# Side-chain swaps in a nanobody against an RNase III domain-containing protein

Our target was an RNase III domain-containing protein from Euryarchaeota, or possibly one domain of it: MSLEKFGDSFINFVYSLAKSQILGEYDGVKVPNSCLAEALTLSKIESPRRSDKHKKGDFVEKIVAKSWIDGKITEEECVDIIKSAIMKYDLKERNEERKAIIEGFKDLLNEIKKRC

Our starting binder was a nanobody of 125 residues: EVQLVESGGRLVRTGGSLRLSCAASGYTSDDSVVGWFRQAPGKEREVVAAITLSNDYPWYADSVKGRFTISRDNAKNTVYLQMNSLKPEDTAVYYCARSDKNLSGITNPKKYDYWGQGTQVTVSS

Predicted complex (target, then binder):
């Protein structure tokens, strides 16, 4: 069983729901692994040594999945944290959405660290 | 056509509180966002707080988090900005703005379709 595979699905759900609720239209979004990697780099969580972008993104998927499994954060809390961060960006613009994703997951990772 | 009227701006002392109101008239929809902006002399208009009317979801700029609260009444025709622990740097003309539909990019004034006339808030030492 792959914790990263579950985490990928969880992250895509949380982001897709946050974006859909802001725009009032429902769509599915696959969060780029590179955005997760950049969010980790900007967060207060120490990243794995000698890790590339792909491994950093997978690490984020594992952290978020583990925190939810352990009951440290709920999916509703994840969605609210993401919404709060991304509302200020124009989610219809590709470059703006990239910034929104990075900031949203940076904020989520920082909250997870605070709760550990 | 939507018309917005702000009220409640006045002179207050540092540490004081003030509540601003934004009353809307004309046709309105719950699929919209109301934002409070402020503009100090010589500065660009900046977003302070916003609320998504479809689910009453609030947003705050970092400079006002924990001090300001945005809300609306049950009739959904008036949005409030409760301003606590006021500081001299909060001195500005405050504007409410409203979109025609749900929007992202709430910090960008160009995303808002309707604007009020503004109400002056002055915070003295």
């Amino acid at each position: 069983m792959s914790l990263e595979k579950f985490g990928d699905s969880f992250i895509n759900f949380v982001y897709s729901l946050a974006k859909s609720q802001i725009l009032g239209e429902y769509d599915g979004v696959k969060v780029p692994n590179s955005c997760l990697a950049e969010a980790l780099t900007l967060s207060k969580i120490e990243s794995p040594r000698r890790s590339d972008k792909h491994k950093k993104g997978d690490f984020v998927e594992k952290i978020v999945a583990k925190s939810w499994i352990d009951g440290k954060i709920t999916e509703e809390e994840c969605v609210d944290i993401i919404k709060s961060a991304i509302m200020k960006y124009d989610l219809k613009e590709r470059n703006e959405e990239r910034k929104a994703i990075i900031e949203g997951f940076k904020d989520l990772l920082n909250e997870i660290k605070k709760r550990c | 056509e939507v018309q917005l009227v702000e009220s409640g701006g006045r002179l207050v002392r540092t540490g004081g509180s003030l509540r601003l109101s934004c009353a809307a008239s004309g046709y309105t929809s719950d699929d919209s966002v109301v934002g409070w902006f402020r503009q100090a002399p010589g500065k660009e208009r900046e977003v302070v707080a916003a609320i998504t009317l479809s689910n009453d979801y609030p947003w705050y700029a970092d400079s006002v988090k924990g001090r300001f609260t945005i809300s609306r009444d049950n009739a959904k025709n008036t949005v409030y900005l409760q301003m606590n622990s006021l500081k001299p740097e909060d001195t500005a003309v405050y504007y409410c703005a409203r979109s025609d539909k749900n929007l992202s990019g709430i910090t960008n004034p160009k995303k808002y379709d309707y604007w009020g006339q503004g109400t002056q808030v002055t915070v003295s030492s």

Each outcome and contact here reflects how a structure prediction model saw the interface, and none was measured in a lab. Residues are numbered sequentially along each chain, without an antibody scheme.

The site joined two stretches of the target. One ran from helical D80, K83, S84 and M87 into a loop spanning K88 to K92, and the other from Q21 to G24. The nanobody's CDR2 laid Y57 and W59 against the helix around M87. Its CDR3 followed the target backbone with hydrogen bonds from S104 through T107, and its K111 formed a salt bridge with target D90. We compare each mutant with the parent sequence, meaning the best design up to that point.

1. The first swap was Y57F, in CDR2. The tyrosine had rested on target K83 and M87 and hydrogen-bonded to the backbone of D80. With this swap, the parent sequence was outperformed in predicted binding, so F57 was carried forward. Phenylalanine lost the hydrogen bond but packed against all three residues, suggesting that the ring mattered more than the hydroxyl.

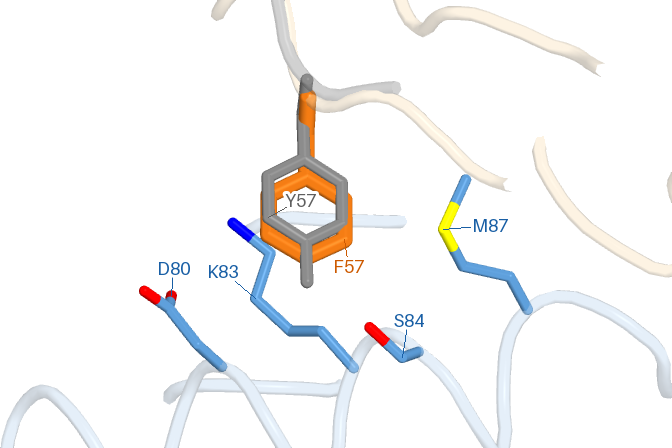
Y57F is shown with the old side chain in gray, the new one in orange, and target D80, K83, S84 and M87 in blue. These views use one predicted model apiece and draw its polar contacts as dashes; the discussion ignores those that don't recur across predictions.

2. Next came S54Y, at a CDR2 serine that only grazed target Q21. Once it was in the sequence, predicted affinity was essentially unchanged, and S54 stayed. The tyrosine merely brushed target Y26, while binder K111 lost its packing on target D90. The ring probably found too little surface to help.

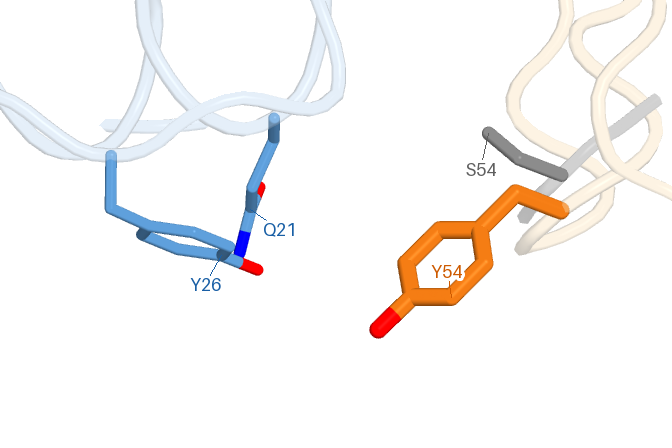
S54Y appears beside target Q21 and Y26.

3. In CDR3, I106R replaced an isoleucine that lay against target M87 and shared a backbone hydrogen bond with it. The swap left the nanobody a far weaker predicted binder and was dropped. The mutant could not be placed reliably, but a long, charged side chain plausibly suited the nonpolar methionine poorly.

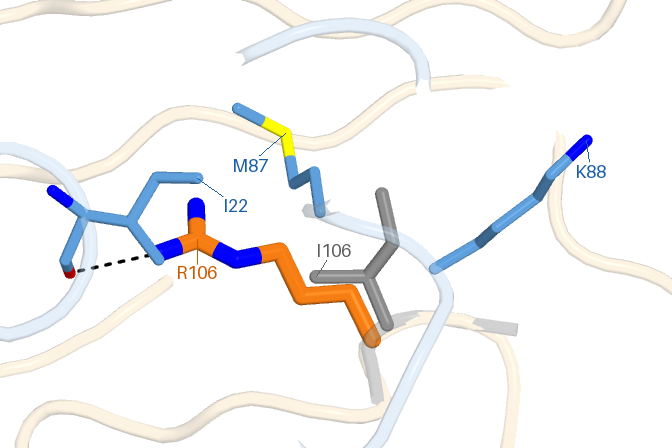
I106R is drawn with target I22, M87 and K88.

4. F57I exchanged the ring lying across target D80, K83 and M87 for a branched side chain. This mutant was expected to grip far more loosely than the parent sequence, which kept F57. Its binding geometry was uncertain, though the result hinted that hydrophobicity alone could not replace a flat ring.

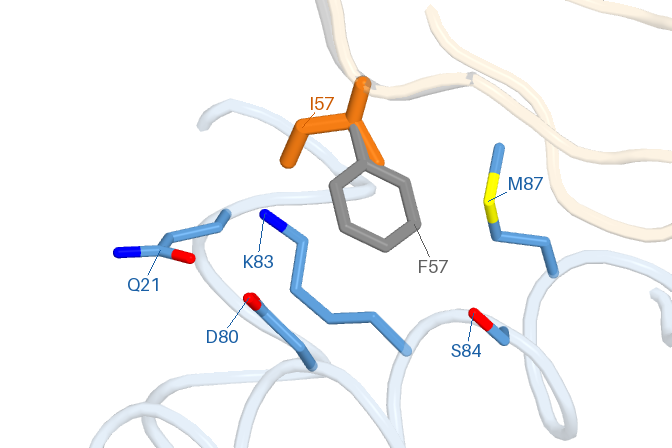
F57I is overlaid on the parent's pose, near target D80, K83, S84 and M87.

5. S104W changed a CDR3 serine that touched target L91 and hydrogen-bonded to the backbones of Y89 and L91. The parent sequence remained by far the better predicted binder. No dependable arrangement emerged for the mutant. Tryptophan was probably too bulky to sit where serine had met the loop's backbone.

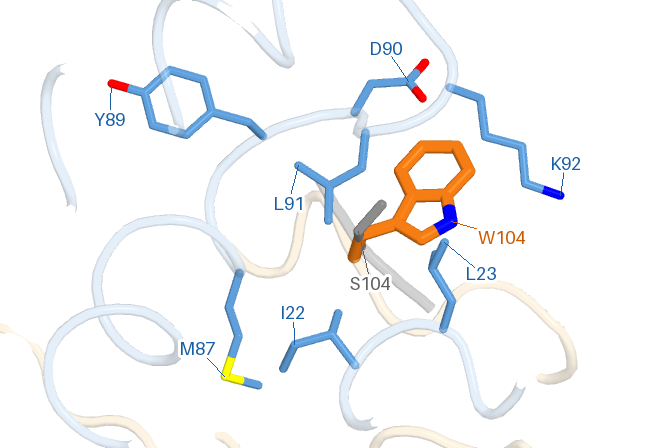
S104W is shown with target residues including Y89, D90 and L91.

6. This mutant combined I106P and T107V. The isoleucine had contacted target M87 and the threonine target K88, each through packing and a hydrogen bond to the backbone. With both swaps in, computed affinity was far lower, and the pair was set aside. The complex could not be modelled with confidence. Proline lacks an amide hydrogen and may have distorted CDR3, but this mutant alone could not separate the two effects.

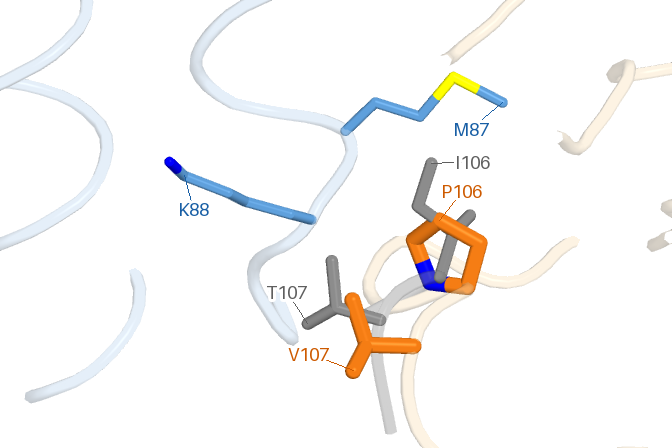
I106P and T107V appear with target M87 and K88.

7. Back in CDR2, W59Q replaced a tryptophan that covered target S84, M87 and K88 and hydrogen-bonded to the S84 backbone. Swapping in glutamine made a much weaker predicted binder, so W59 stayed. The new contacts could not be trusted. Glutamine can still donate a hydrogen bond, so the broad indole surface was probably what it lacked.

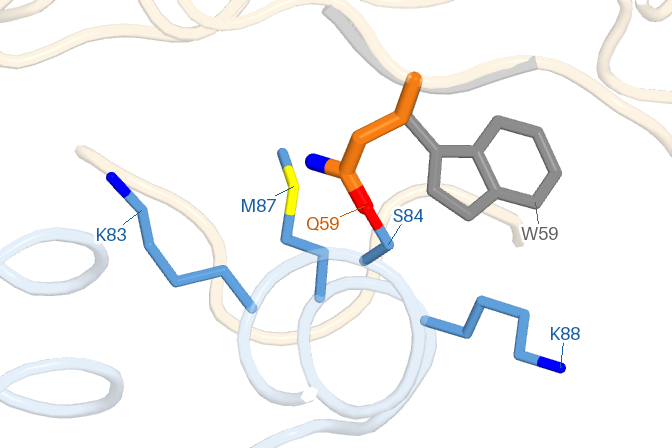
W59Q is overlaid on the parent's pose, beside target K83, S84, M87 and K88.

8. F57V returned to the phenylalanine on target D80, K83 and M87. The mutant was predicted to hold the target more loosely than the parent sequence and was not kept. Valine touched target K83 and S84, and the binder gained contacts from T52, N55 and P58 to target M87, K83 and S84, respectively. However, binder W59 lost its hold on target S84 and M87, suggesting that the ring at 57 had helped seat it.

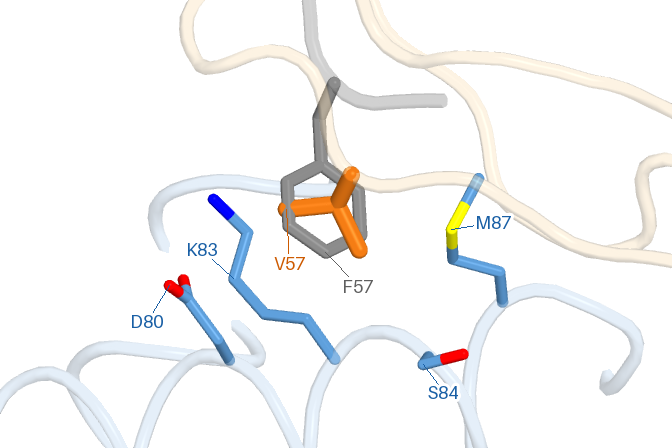
F57V is drawn with target D80, K83, S84 and M87.

9. S104F put phenylalanine in place of the serine bonded to the backbones of target Y89 and L91. The parent sequence was predicted to bind far better and was retained. The mutant's placement was unresolved. As with tryptophan, added bulk and the missing hydroxyl were the likely causes.

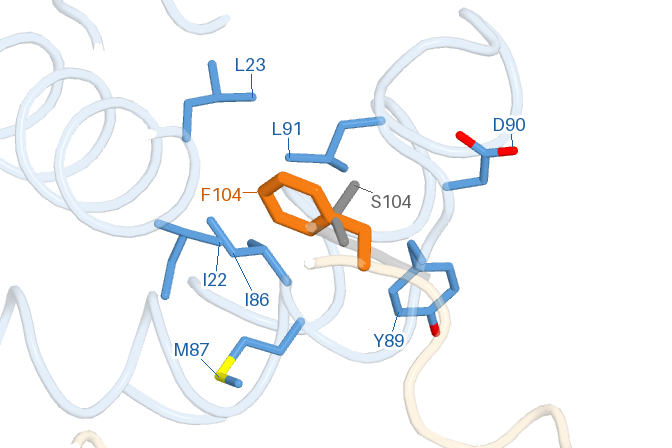
S104F appears among target residues including M87, Y89 and L91.

10. I106M gave the binder a flexible, nonpolar side chain where isoleucine had met target M87. Once it was in, predicted affinity was much lower, and I106 stayed. Methionine kept both the backbone bond and the packing and also reached target K88, while binder K111 stopped packing on target D90. These modest changes did not explain so large a drop.

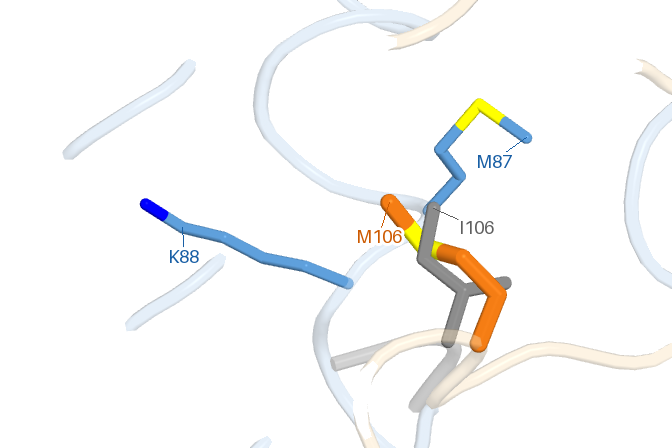
I106M is shown beside target M87 and K88.

11. T52W enlarged a CDR2 threonine that scarcely reached target M87. The swap left a far weaker binder in the prediction and was discarded. There was no reliable structure to inspect, but tryptophan may have exceeded the room available.

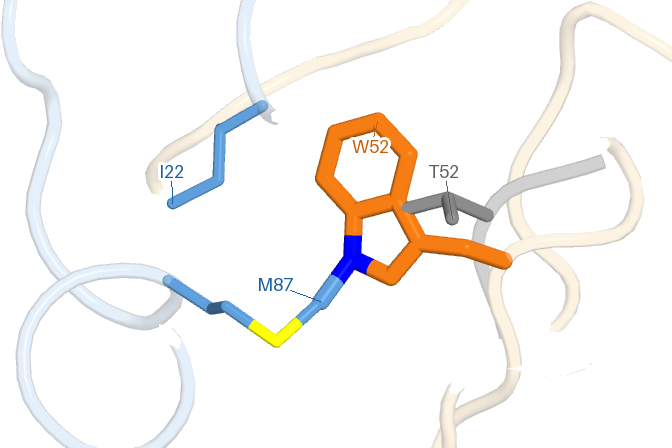
T52W is drawn with target I22 and M87.

12. T52L changed the same threonine, with its glancing contact on target M87, to leucine. This mutant was expected to grip more tightly than the parent sequence, and it took over that role. Leucine packed against target I22. A medium-sized hydrophobic side chain apparently reached this nonpolar neighbour without crowding the interface.

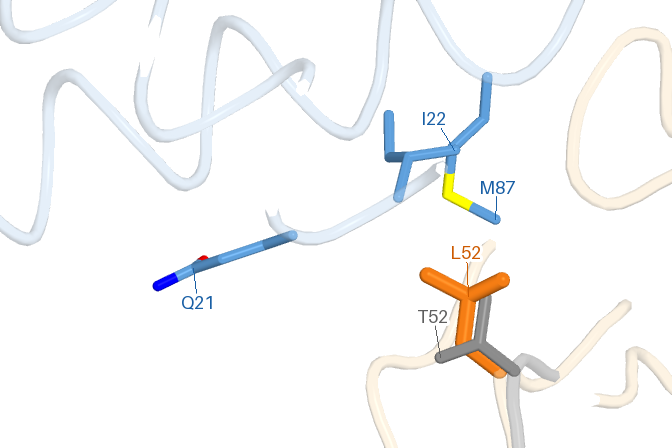
T52L appears with target Q21, I22 and M87.

13. D100R and T107V came together in CDR3. D100 had no lasting target contact, and T107 by now simply leaned on target K88. The mutant outperformed the parent sequence in predicted binding, and both swaps were carried forward. R100 found no steady partner either, and V107 still leaned on target K88, so the contacts neither explained the gain nor singled out a swap. The result did make proline the likelier culprit in mutant 6.

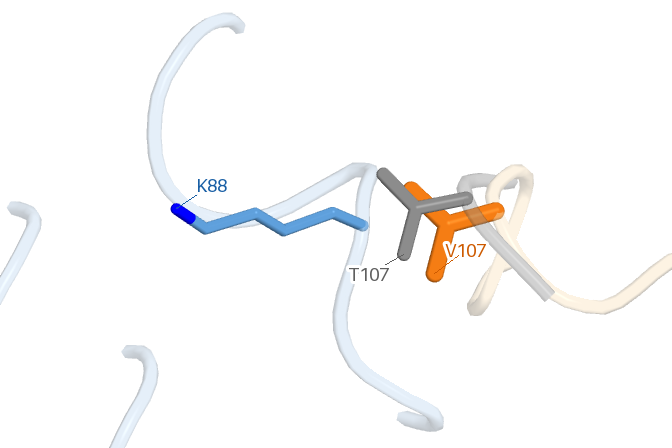
T107V is shown beside target K88.

14. This mutant paired N55D in CDR2 with L103I in CDR3. The asparagine had lightly touched target Q21 and K83, and the leucine had skimmed target I22 and L23. With both in the sequence, computed affinity was higher, and both were kept. D55 formed a salt bridge with target K83, while I103 made the same faint contacts as before. The charge pair was a plausible contributor, although neither swap was tested alone.

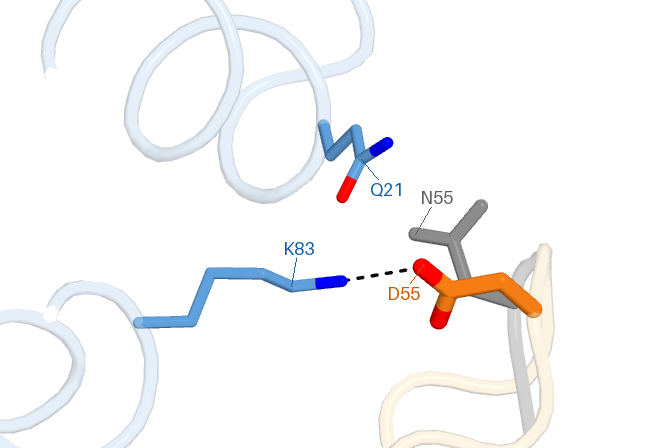
N55D is drawn with target Q21 and K83.

15. S104R brought arginine to the position where serine bonded to the backbones of target Y89 and L91. It left the nanobody a much weaker predicted binder, so S104 remained. Arginine packed against target L23, D90 and K92 and formed a salt bridge with D90, but it lost serine's hydrogen bonds and sat near the positive charge of K92. Binder N102 also let go of target L23 and G24, and binder G105 lost its backbone bond to target M87. One salt bridge seemingly could not repay that disruption.

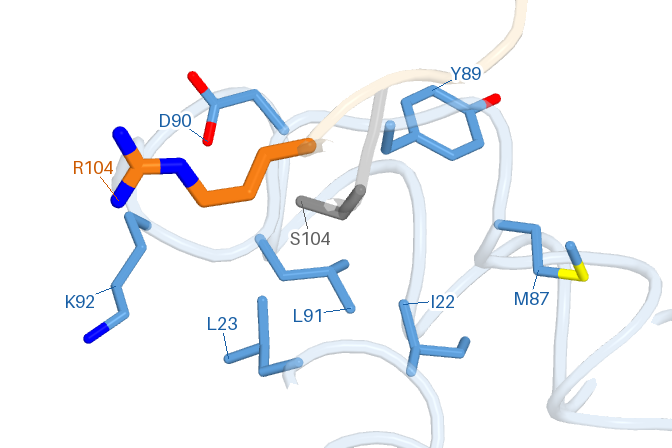
S104R appears among target residues including L23, D90 and K92.

16. N102F replaced a CDR3 asparagine resting on target L23 and G24. The mutant was predicted to grip about as tightly as the parent sequence, which kept N102. Phenylalanine met the same two residues, so its extra nonpolar surface apparently added little.

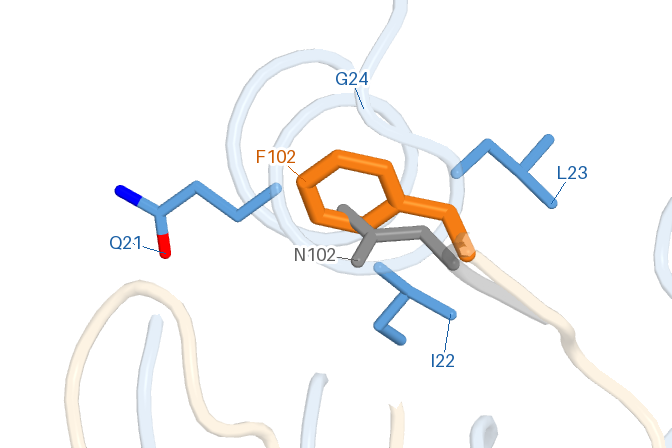
N102F is shown with target Q21, I22, L23 and G24.

17. F57E and N102W altered both loops. The phenylalanine now spanned target D80, K83, S84 and M87, and the asparagine lay on target L23 and G24. The parent sequence was much the better predicted binder and stayed in place. The mutant had no convincing docked position. Losing the ring and bringing a negative charge near target D80 could have hurt, but a cost from N102W could not be excluded.

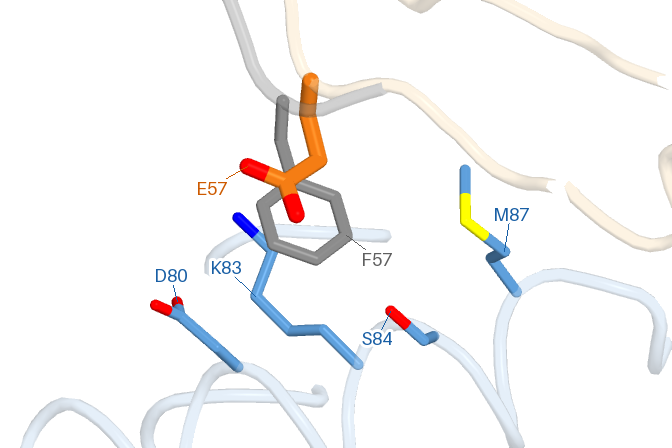
F57E is drawn with target D80, K83, S84 and M87.

The best design overall was mutant 14, which carried T52L, N55D, Y57F, D100R, L103I and T107V. Its interface was modelled with confidence, and it was predicted to bind far better than the start.

Its sequence was: EVQLVESGGRLVRTGGSLRLSCAASGYTSDDSVVGWFRQAPGKEREVVAAILLSDDFPWYADSVKGRFTISRDNAKNTVYLQMNSLKPEDTAVYYCARSRKNISGIVNPKKYDYWGQGTQVTVSS

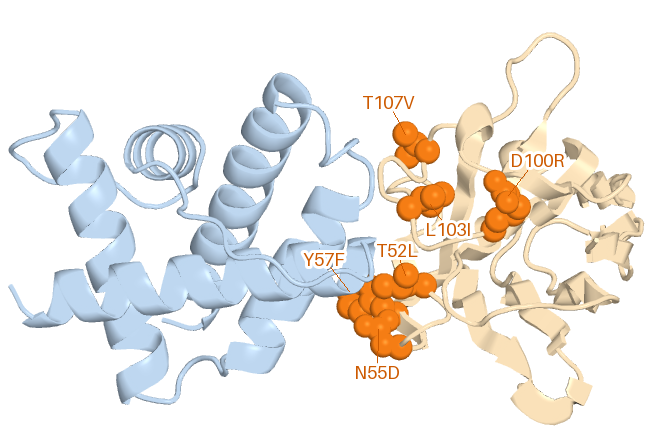
The final complex shows the target in pale blue and the binder in pale orange, with side chains that differ from the start as orange spheres.

So what did this target want from a binder? In CDR2, the predictions favored aromatic F57 and W59 against the target helix around S84 and M87, with a medium-sized hydrophobic residue at 52 reaching target I22. They also favored an acidic residue at 55 beside target K83, though D55 was only tested together with I103.

In CDR3, they favored a small, hydrogen-bonding serine at 104 and isoleucine at 106, with G105 between them pairing with the target backbone. Binder K111 retained its salt bridge to target D90, R100 and V107 helped as a pair, and position 102 accepted asparagine or phenylalanine. The changes to avoid, by these predictions, were removing the ring at 57 or 59, placing tryptophan at 52 or a large residue at 104, and replacing I106, even with nonpolar methionine.